A tyrosine in a loop of the target, followed closely by a cluster of glutamates, marks the site studied here. The target is a DUF1877 family protein from Thermomonosporaceae, and the binder is a 117-residue nanobody with three binding loops, CDR1 to CDR3.

Target sequence: MGVIFEYFRAADRDTARARLLSTPYGTPEPAVDAVDTKGYDPFVVMGRLMALVLNRPWSPDLVSEEIIWPEEPYPENEEDLPEDSPWNSGVVLVELPASFRDAFADVDDYALPWIADQWHRIEELDGGVDAGLALDFIEEFVAFTRRAEQAGDRLYCLMVA

Starting nanobody: DVQLVESGGGVVQPGGSLRLSCVASGYTVRRMNMGWYRQAPGKEREKVAHIRFEGGTNYADSAKGRFTISRDESKNTVYLQMNSLRPEDTAAYYCRAKILLLKDVYWGQGTLVTVSS

Here is the predicted structure of the unmutated complex.
């Protein structure tokens, strides 16, 4: 999937949305603290990681995020979506639940090598990430979530197609 | 890639009910616009019901009041409950999905519904 998923922290939704003030043109303001990924969606790829961190089976609804931009309603018929609609911008911003941040922030560091060994084998990664690269990413992401927890920040994901 | 697998079709008498299922894999149904279409022999494929990623639903006039689209995110499944079936509902029923942000459209292989008069 050719989507960039940028995970960043912010104090609240209004701060997170402020990155998109110029968004009709698709150029969000830079985040202060972010982890950029190519193809690590919050639902399946990161959701499977969260399930491993929590030591429970993954389910398609494990991550219950909220779309916070675009703010306007999606049209009743998708065929009627105007080309200049923010829904056609190629950008969506979601707020991740506090439970997502907390799962990663609270993980035992001694578990991370085993988690990386399991996670790098998921079908969605298609053998493109070895266990060492997986561990490096997981350590970076965990550190990021701990910075967010310490600051009282929520996590957001900017999705750019 | 997203895959869609329909099931629940069959033969039923007029007035009967069927529940169709569409199981998605590869992405969450919560971020898809999904729907059911049908195609009777010799006719063009037509929309029956849609469910948008945020949960809003839309129905063709022929389905209103008789059919209900719903979704179970924990099973990554979309359903079509069909009640008060009529012979003119006889068709192959197809699941369709479109991922939010992406332009790709995915179709299932279809499931046959026959309402014998």
């Amino acid at each position: 999937m050719g989507v960039i998923f940028e995970y960043f922290r912010a104090a609240d939704r209004d701060t997170a949305r402020a990155r998109l003030l110029s968004t009709p043109y698709g150029t969000p303001e830079p985040a202060v603290d972010a982890v950029d990924t190519k193809g690590y969606d919050p639902f399946v790829v990161m959701g499977r990681l969260m399930a491993l961190v929590l030591n429970r089976p993954w389910s398609p609804d494990l991550v219950s995020e909220e779309i916070i931009w675009p703010e306007e309603p999606y049209p009743e018929n998708e065929e009627d979506l105007p080309e200049d609609s923010p829904w056609n911008s190629g950008v969506v911003l979601v707020e991740l639940p506090a439970s997502f941040r907390d799962a990663f922030a609270d993980v035992d560091d001694y578990a991370l090598p085993w988690i990386a060994d399991q996670w790098h084998r998921i079908e969605e990664l298609d053998g493109g990430v070895d266990a060492g690269l997986a561990l490096d990413f997981i350590e970076e992401f965990v550190a990021f979530t701990r910075r967010a927890e310490q600051a009282g920040d929520r996590l957001y994901c900017l999705m750019v197609a | 890639d997203v895959q869609l697998v329909e099931s629940g079709g069959g033969v039923v008498q007029p007035g009967g009910s069927l529940r169709l299922s569409c199981v998605a894999s590869g992405y969450t149904v919560r971020r898809m616009n999904m729907g059911w279409y049908r195609q009777a022999p010799g006719k063009e494929r037509e929309k029956v019901a849609h469910i948008r990623f945020e949960g809003g639903t839309n129905y063709a006039d022929s389905a209103k009041g008789r059919f209900t689209i719903s979704r179970d995110e924990s099973k990554n499944t979309v359903y079509l409950q069909m009640n008060s079936l009529r012979p003119e509902d006889t068709a192959a029923y197809y699941c369709r999905a479109k991922i939010l942000l992406l332009k790709d459209v995915y179709w299932g292989q279809g499931t046959l519904v026959t309402v014998s008069s």

All structures and binding changes come from a computational model, not from observation. Numbering runs sequentially along each chain rather than following an antibody scheme. Mutations are always in the binder, and each variant is compared with its parent, the best design so far.

## Variant 1

With Phe53 to Ile, Glu54 to Trp and Leu101 to Ile, would the complex be more or less stable?

Prediction: Much less stable. In the parent, Phe53 of CDR2 rests against target Ile67, Tyr74 and Trp87, Glu54 grazes Tyr74, and Leu101 of CDR3 covers target Gly90, Val91, Val92 and Met159. The variant cannot be placed reliably, so the cause stays open.

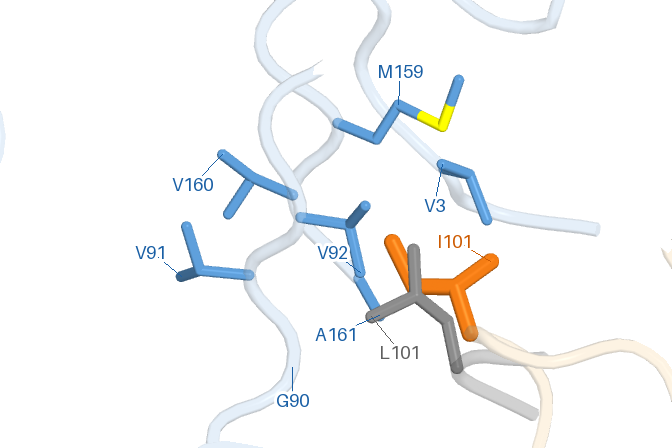
Leu101 to Ile near target Val92 and Met159, with the old side chain gray, the new one orange and target residues blue. The close-ups each come from a single predicted structure, whose polar contacts are dashed; the text follows the consensus of the predictions, so the two can differ.

## Variant 2

Do Arg30 to Trp, Arg52 to Met and Phe53 to Tyr make a better binder?

Prediction: No, a worse one. Position 30 in CDR1 trades its salt bridge with target Glu65 for packing on Asp41, Phe43 and Met159. Met52 keeps only target Tyr74, and Tyr53 only Ile67. The binder shifts, pulling its Tyr27 and Thr28 off target Phe43.

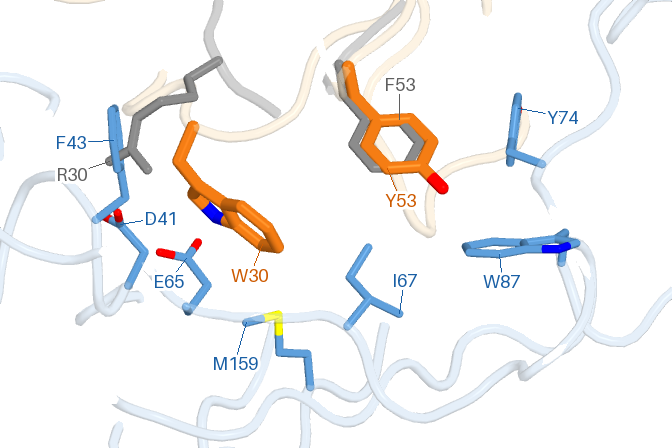
Arg30 to Trp and Phe53 to Tyr near target Phe43, Glu65 and Ile67, with the old binder laid onto the new pose.

## Variant 3

Is the interaction likely to be reinforced by Tyr27 to Ile, Arg31 to Asn and Arg96 to His?

Prediction: No, likely undermined. Ile27 retains target Phe43 but loses Met1 and Asp41. The salt bridges from Arg31 to target Glu65 and from Arg96 to target Glu78 both disappear, probably a cost on such an acidic surface.

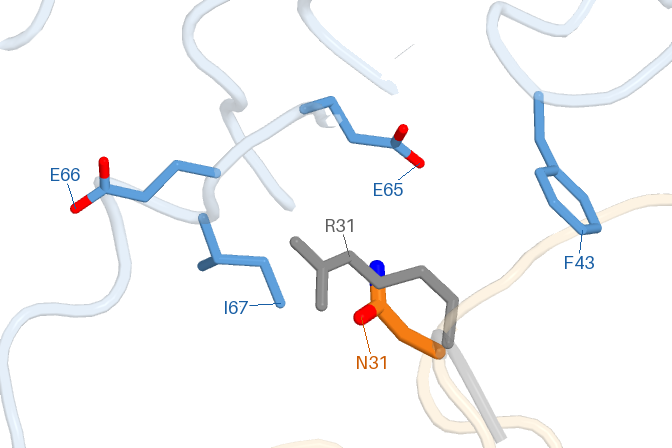
Arg31 to Asn beside target Phe43, Glu65 and Ile67.

## Variant 4

What's the binding verdict on Thr28 to Phe, Leu100 to Met and Leu101 to Tyr?

Prediction: Unfavorable, with weaker binding. Phe28 adds target Val44 and Trp58, but the binder repositions. Met100 leaves target Trp87, Tyr101 moves from the Val92 patch to Ile67, Tyr74 and Trp87, and binder Arg30 loses target Glu65. The new packing apparently cannot repay these losses.

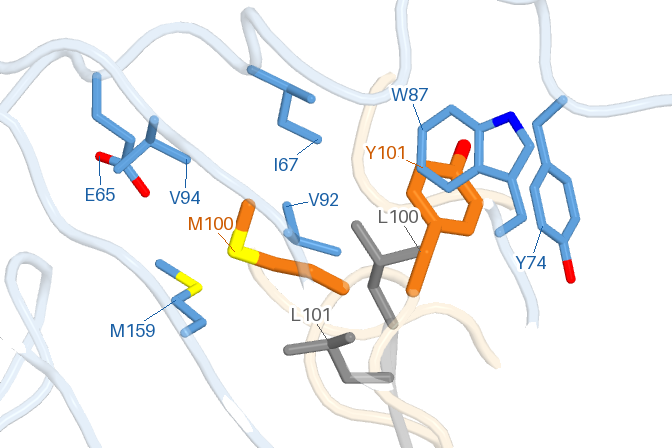
Leu101 to Tyr and Leu100 to Met among target Ile67, Tyr74, Trp87 and Met159.

## Variant 5

Would Gly26 to Asn, Tyr27 to Ser and Arg52 to Tyr disrupt binding?

Prediction: Yes, severely. No dependable binding arrangement emerges. Gly26 has little contact to lose, whereas Tyr27 lies against target Met1, Asp41 and Phe43, and Arg52 along target Tyr74 to Glu76. Replacing a ring with little serine is one plausible cause.

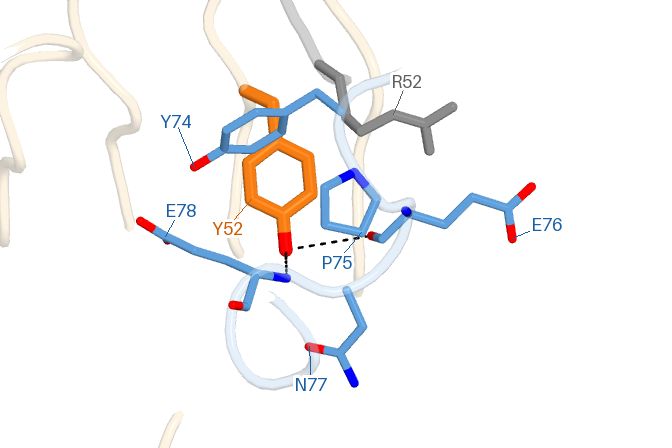
Arg52 to Tyr beside target Tyr74, Pro75 and Glu76.

## Variant 6

Plainly, does Arg52 to Thr help or harm binding?

Prediction: It helps greatly, and this variant becomes the parent. Thr52 keeps target Tyr74 while giving up Pro75 and a backbone hydrogen bond to Glu76. Binder Glu54 now packs against target Tyr74, and binder Asn58 against Asn77. A compact side chain may let CDR2 settle closer to this loop.

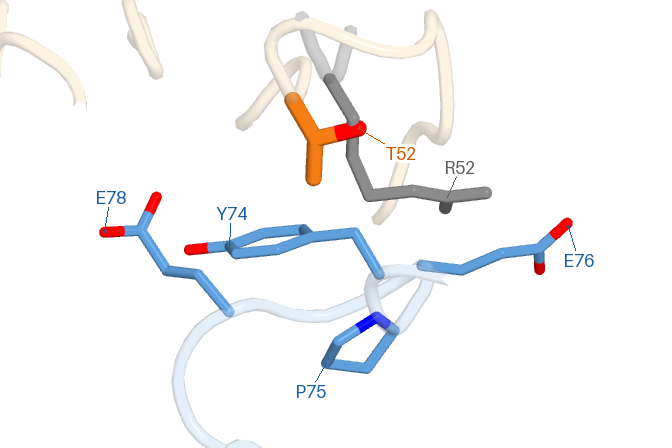
Arg52 to Thr beside target Tyr74, Pro75 and Glu76.

## Variant 7

Would Tyr27 to Leu, Leu101 to Lys and Lys103 to Arg leave the complex more or less stable?

Prediction: Far less stable. The model finds no convincing placement. Lys103 only brushes target Asn88 in the parent, so likelier culprits are the lost ring beside target Phe43 and a positive charge on the nonpolar Val92 patch.

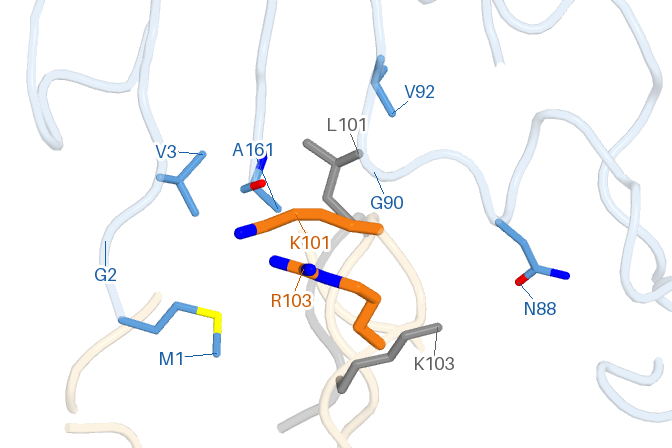
Leu101 to Lys and Lys103 to Arg near target Asn88, Gly90 and Val92.

## Variant 8

Is the binder improved by Arg31 to Leu, Glu54 to Asp and Leu102 to Ser?

Prediction: No, it is much worse. Leu31 adds target Met159 but gives up the Glu65 salt bridge. The shorter Asp54 loses a hydrogen bond to target Tyr74's backbone, and Ser102 lets go of target Val3. Binder Tyr27 also slips off target Met1 and Phe43.

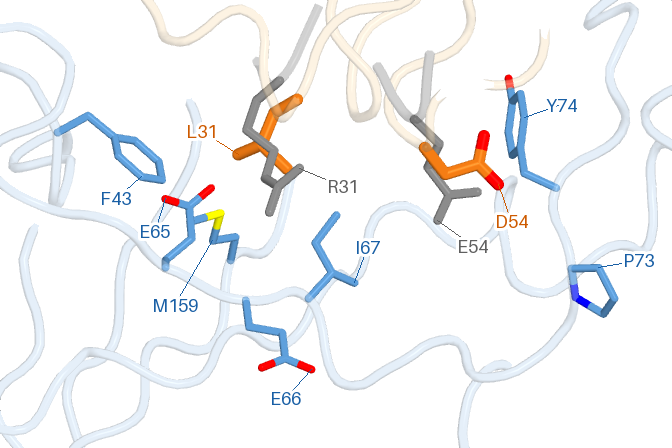
Arg31 to Leu and Glu54 to Asp near target Phe43, Glu65, Ile67 and Tyr74.

## Variant 9

Are Arg31 to Leu, Leu101 to Ile and Lys103 to Asn likely to strengthen the interaction?

Prediction: No, likely to weaken it. Ile101 reaches target Val3 and Ala161, while Asn103 has no lasting partner. Leu31 touches target Ile67 and Met159 but loses Glu65 and Phe43. Binder Tyr27 leaves Phe43 too, which may outweigh the added packing.

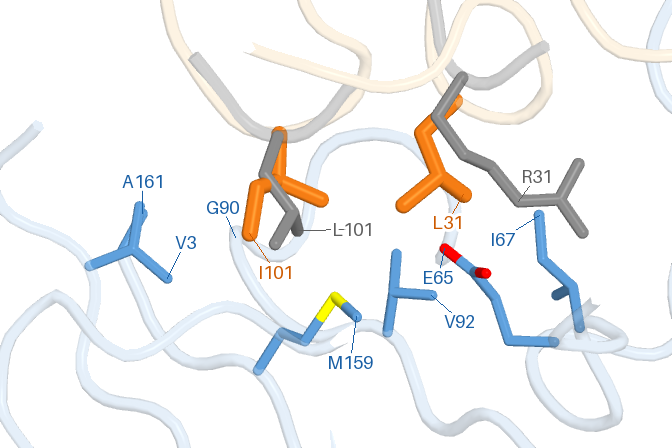
Leu101 to Ile and Arg31 to Leu near target Ile67, Val92 and Met159.

## Variant 10

What's the verdict on Arg31 to Glu, Arg96 to Asn and Ile99 to Val?

Prediction: Unfavorable, as binding weakens. Glu31 puts a negative charge beside target Glu65, probably turning attraction into repulsion, and Asn96 drops the salt bridge to target Glu78. Position 99 loses only a faint touch on target Met1.

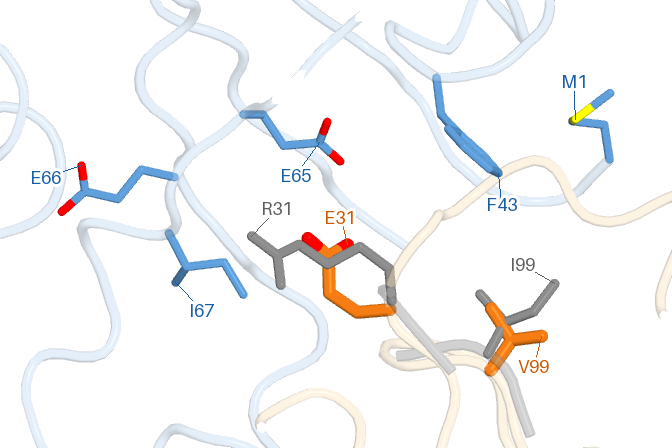
Arg31 to Glu and Ile99 to Val near target Met1, Glu65 and Ile67.

## Variant 11

Would binding be disrupted by Tyr27 to Lys, Asn58 to Phe and Leu101 to Ile?

Prediction: Yes, it suffers. Phe58 still meets target Asn77 and Ile101 stays on the Val92 patch, but Lys27 abandons target Met1, Asp41 and Phe43. Binder Thr28 and Arg31 also leave Phe43, suggesting that Tyr27 steadies CDR1.

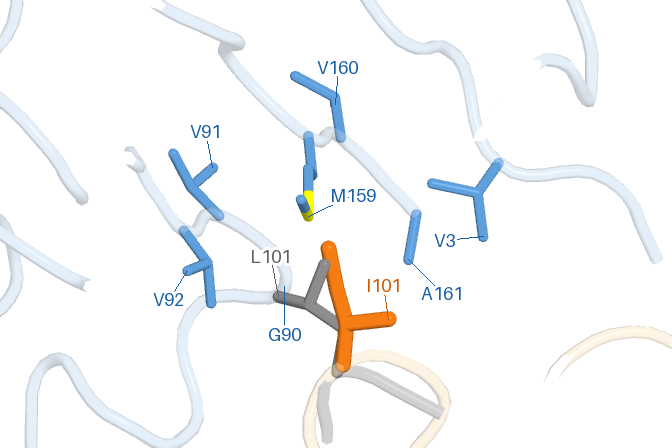
Leu101 to Ile against target Val3, Val92 and Met159.

## Variant 12

Do His50 to Gln, Leu101 to Glu and Leu102 to Tyr help or harm?

Prediction: Neither, really, so the parent stays. Gln50 turns a marginal contact into hydrogen bonds with target Glu78, Glu101 retains only target Met159, and Tyr102 keeps target Val3. The polar gain may offset the lost nonpolar packing.

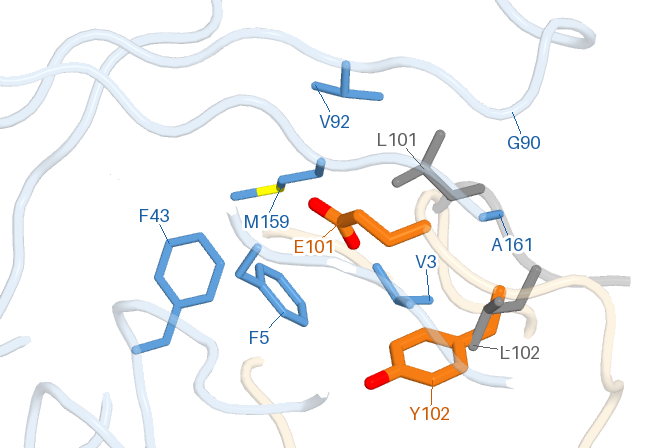
Leu101 to Glu and Leu102 to Tyr near target Val3, Val92 and Met159.

## Variant 13

If Arg30 to Leu, Asn33 to Phe and His50 to Asn go in, is the complex more or less stable?

Prediction: Much less stable. Leu30 cannot replace arginine's bonds to target Glu65, and Phe33 keeps the packing but not the hydrogen bond to target Tyr74. A new bond from Asn50 to target Glu76's backbone seems insufficient compensation.

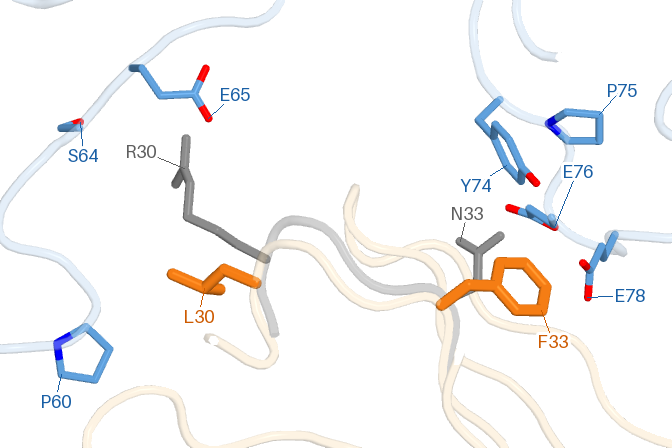
Asn33 to Phe and Arg30 to Leu near target Glu65, Tyr74 and Glu78.

## Variant 14

Do Tyr27 to Asn, Arg30 to Thr and Gly56 to Ser yield a better binder?

Prediction: No, a far worse one, with no trustworthy pose. Gly56 hardly meets the target, so removing both the ring on target Phe43 and the charge at target Glu65 is the likelier explanation.

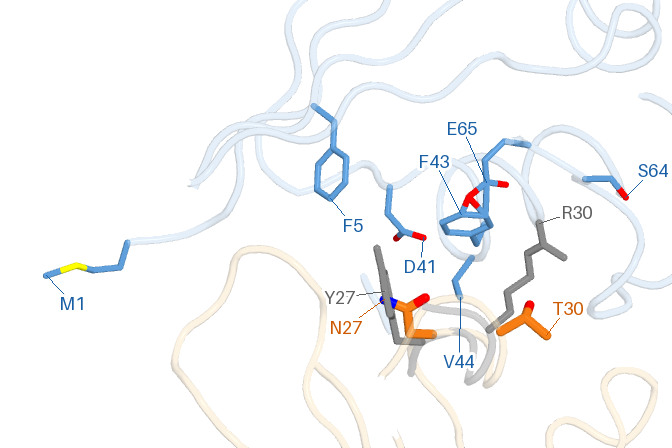
Tyr27 to Asn and Arg30 to Thr near target Asp41, Phe43 and Glu65.

## Variant 15

Is Ile99 to Asp likely to reinforce the interaction?

Prediction: No, likely to leave it as is, and the parent is retained. Ile99 only skims target Met1, and Asp99 makes no steady contact. Gains and losses elsewhere appear to cancel.

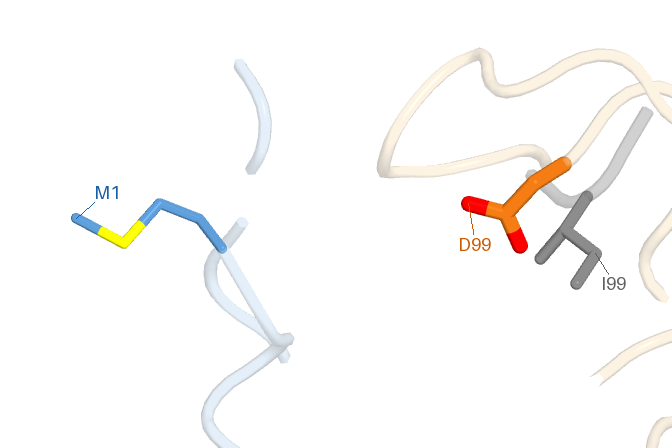
Ile99 to Asp near target Met1.

## Variant 16

What's the binding verdict on Arg31 to Met, Ile99 to Asp and Leu101 to Val?

Prediction: Favorable, with stronger binding, and all three carry forward. Met31 surrenders the salt bridge to target Glu65 but lies across Phe43, Ile67 and Met159. Val101 loses target Val91 and gains Val3, Val160 and Ala161. Asp99, neutral alone, still has no partner. Better nonpolar fit is plausible, yet Leu31 and Ile101 make similar contacts in poorer variants, so contacts alone do not explain the gain.

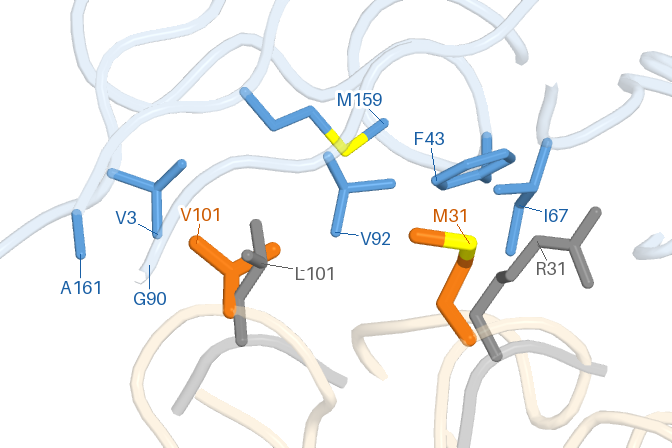
Leu101 to Val and Arg31 to Met against target Phe43, Ile67, Val92 and Met159.

## Variant 17

Would Glu54 to Asn, Leu102 to Ser and Lys103 to Arg disrupt binding?

Prediction: No, they enhance it, giving a new parent. Asn54 remains marginal at target Tyr74, Ser102 loosens contact with target Val3 and Ala161, and Arg103 keeps packing on target Asn88 without lysine's hydrogen bonds. Binder Leu100 regains target Trp87, but the contacts offer no clear explanation.

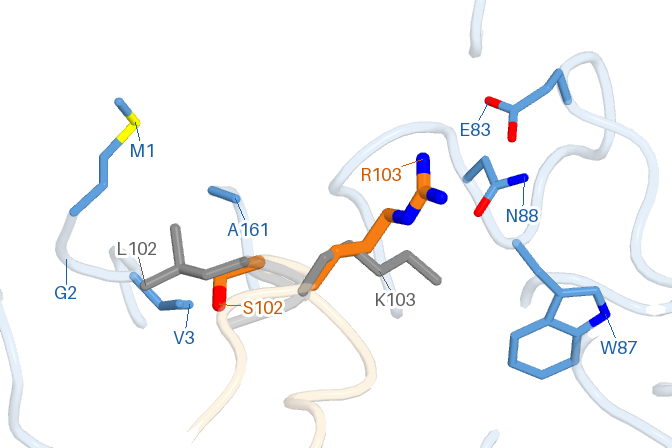
Lys103 to Arg and Leu102 to Ser near target Val3, Trp87 and Asn88.

## Variant 18

Plainly, do Arg30 to Lys, Thr57 to Trp and Arg96 to Val help or harm?

Prediction: They harm binding badly. Lys30 preserves the salt bridge to target Glu65 but loses a backbone hydrogen bond to Pro60, and Trp57 still scarcely reaches target Glu76. Val96 forfeits the bridge to target Glu78, and although binder Lys98 forms one instead, it seems an inadequate substitute.

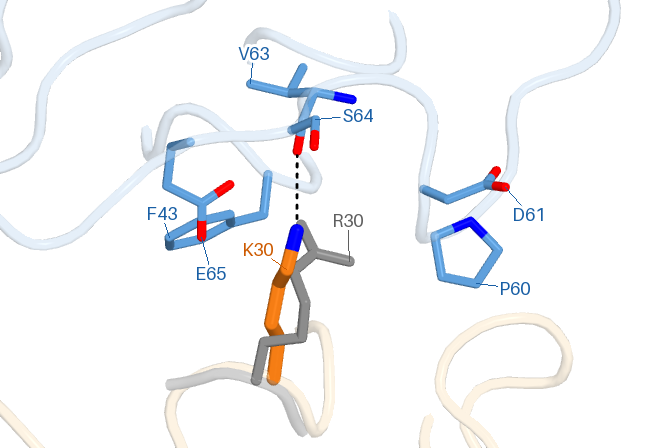
Arg30 to Lys beside target Pro60, Val63 and Glu65.

## What this target wants

The best design is variant 17, predicted to bind far better than the start. It carries Met31, Thr52, Asn54, Asp99, Val101, Ser102 and Arg103.

Final nanobody: DVQLVESGGGVVQPGGSLRLSCVASGYTVRMMNMGWYRQAPGKEREKVAHITFNGGTNYADSAKGRFTISRDESKNTVYLQMNSLRPEDTAAYYCRAKDLVSRDVYWGQGTLVTVSS

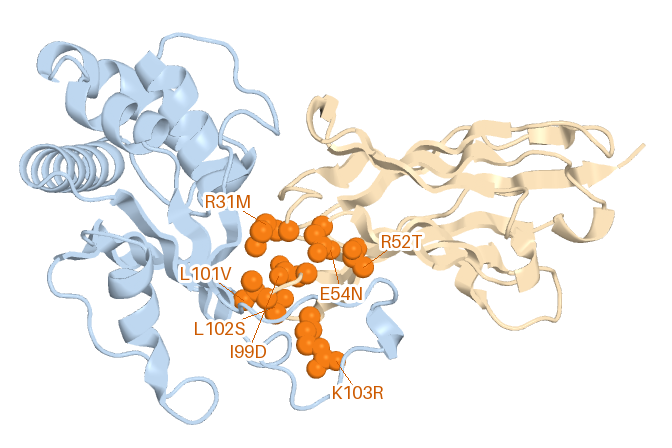
The whole final complex, with the target pale blue, the binder pale orange and side chains that differ from the start as orange spheres.

The predictions favor an aromatic Tyr27 against target Phe43, with Arg30 and Arg96 pairing with target Glu65 and Glu78. Every variant replacing one of these fares worse, though always with other mutations present.

Around target Tyr74, they favor a hydrogen-bonding Asn33, a phenylalanine at 53 and a compact Thr52, the only gain traced to a single mutation. Nonpolar Met31, Leu100 and Val101 suit the surface formed by target Ile67, Trp87, Val92 and Met159, although hydrophobicity alone does not guarantee improvement. Position 99 tolerates a charge.

The predictions argue against an acid facing target Glu65, a tyrosine or lysine at binder position 101, and extra packing bought by dislodging CDR1 from target Phe43.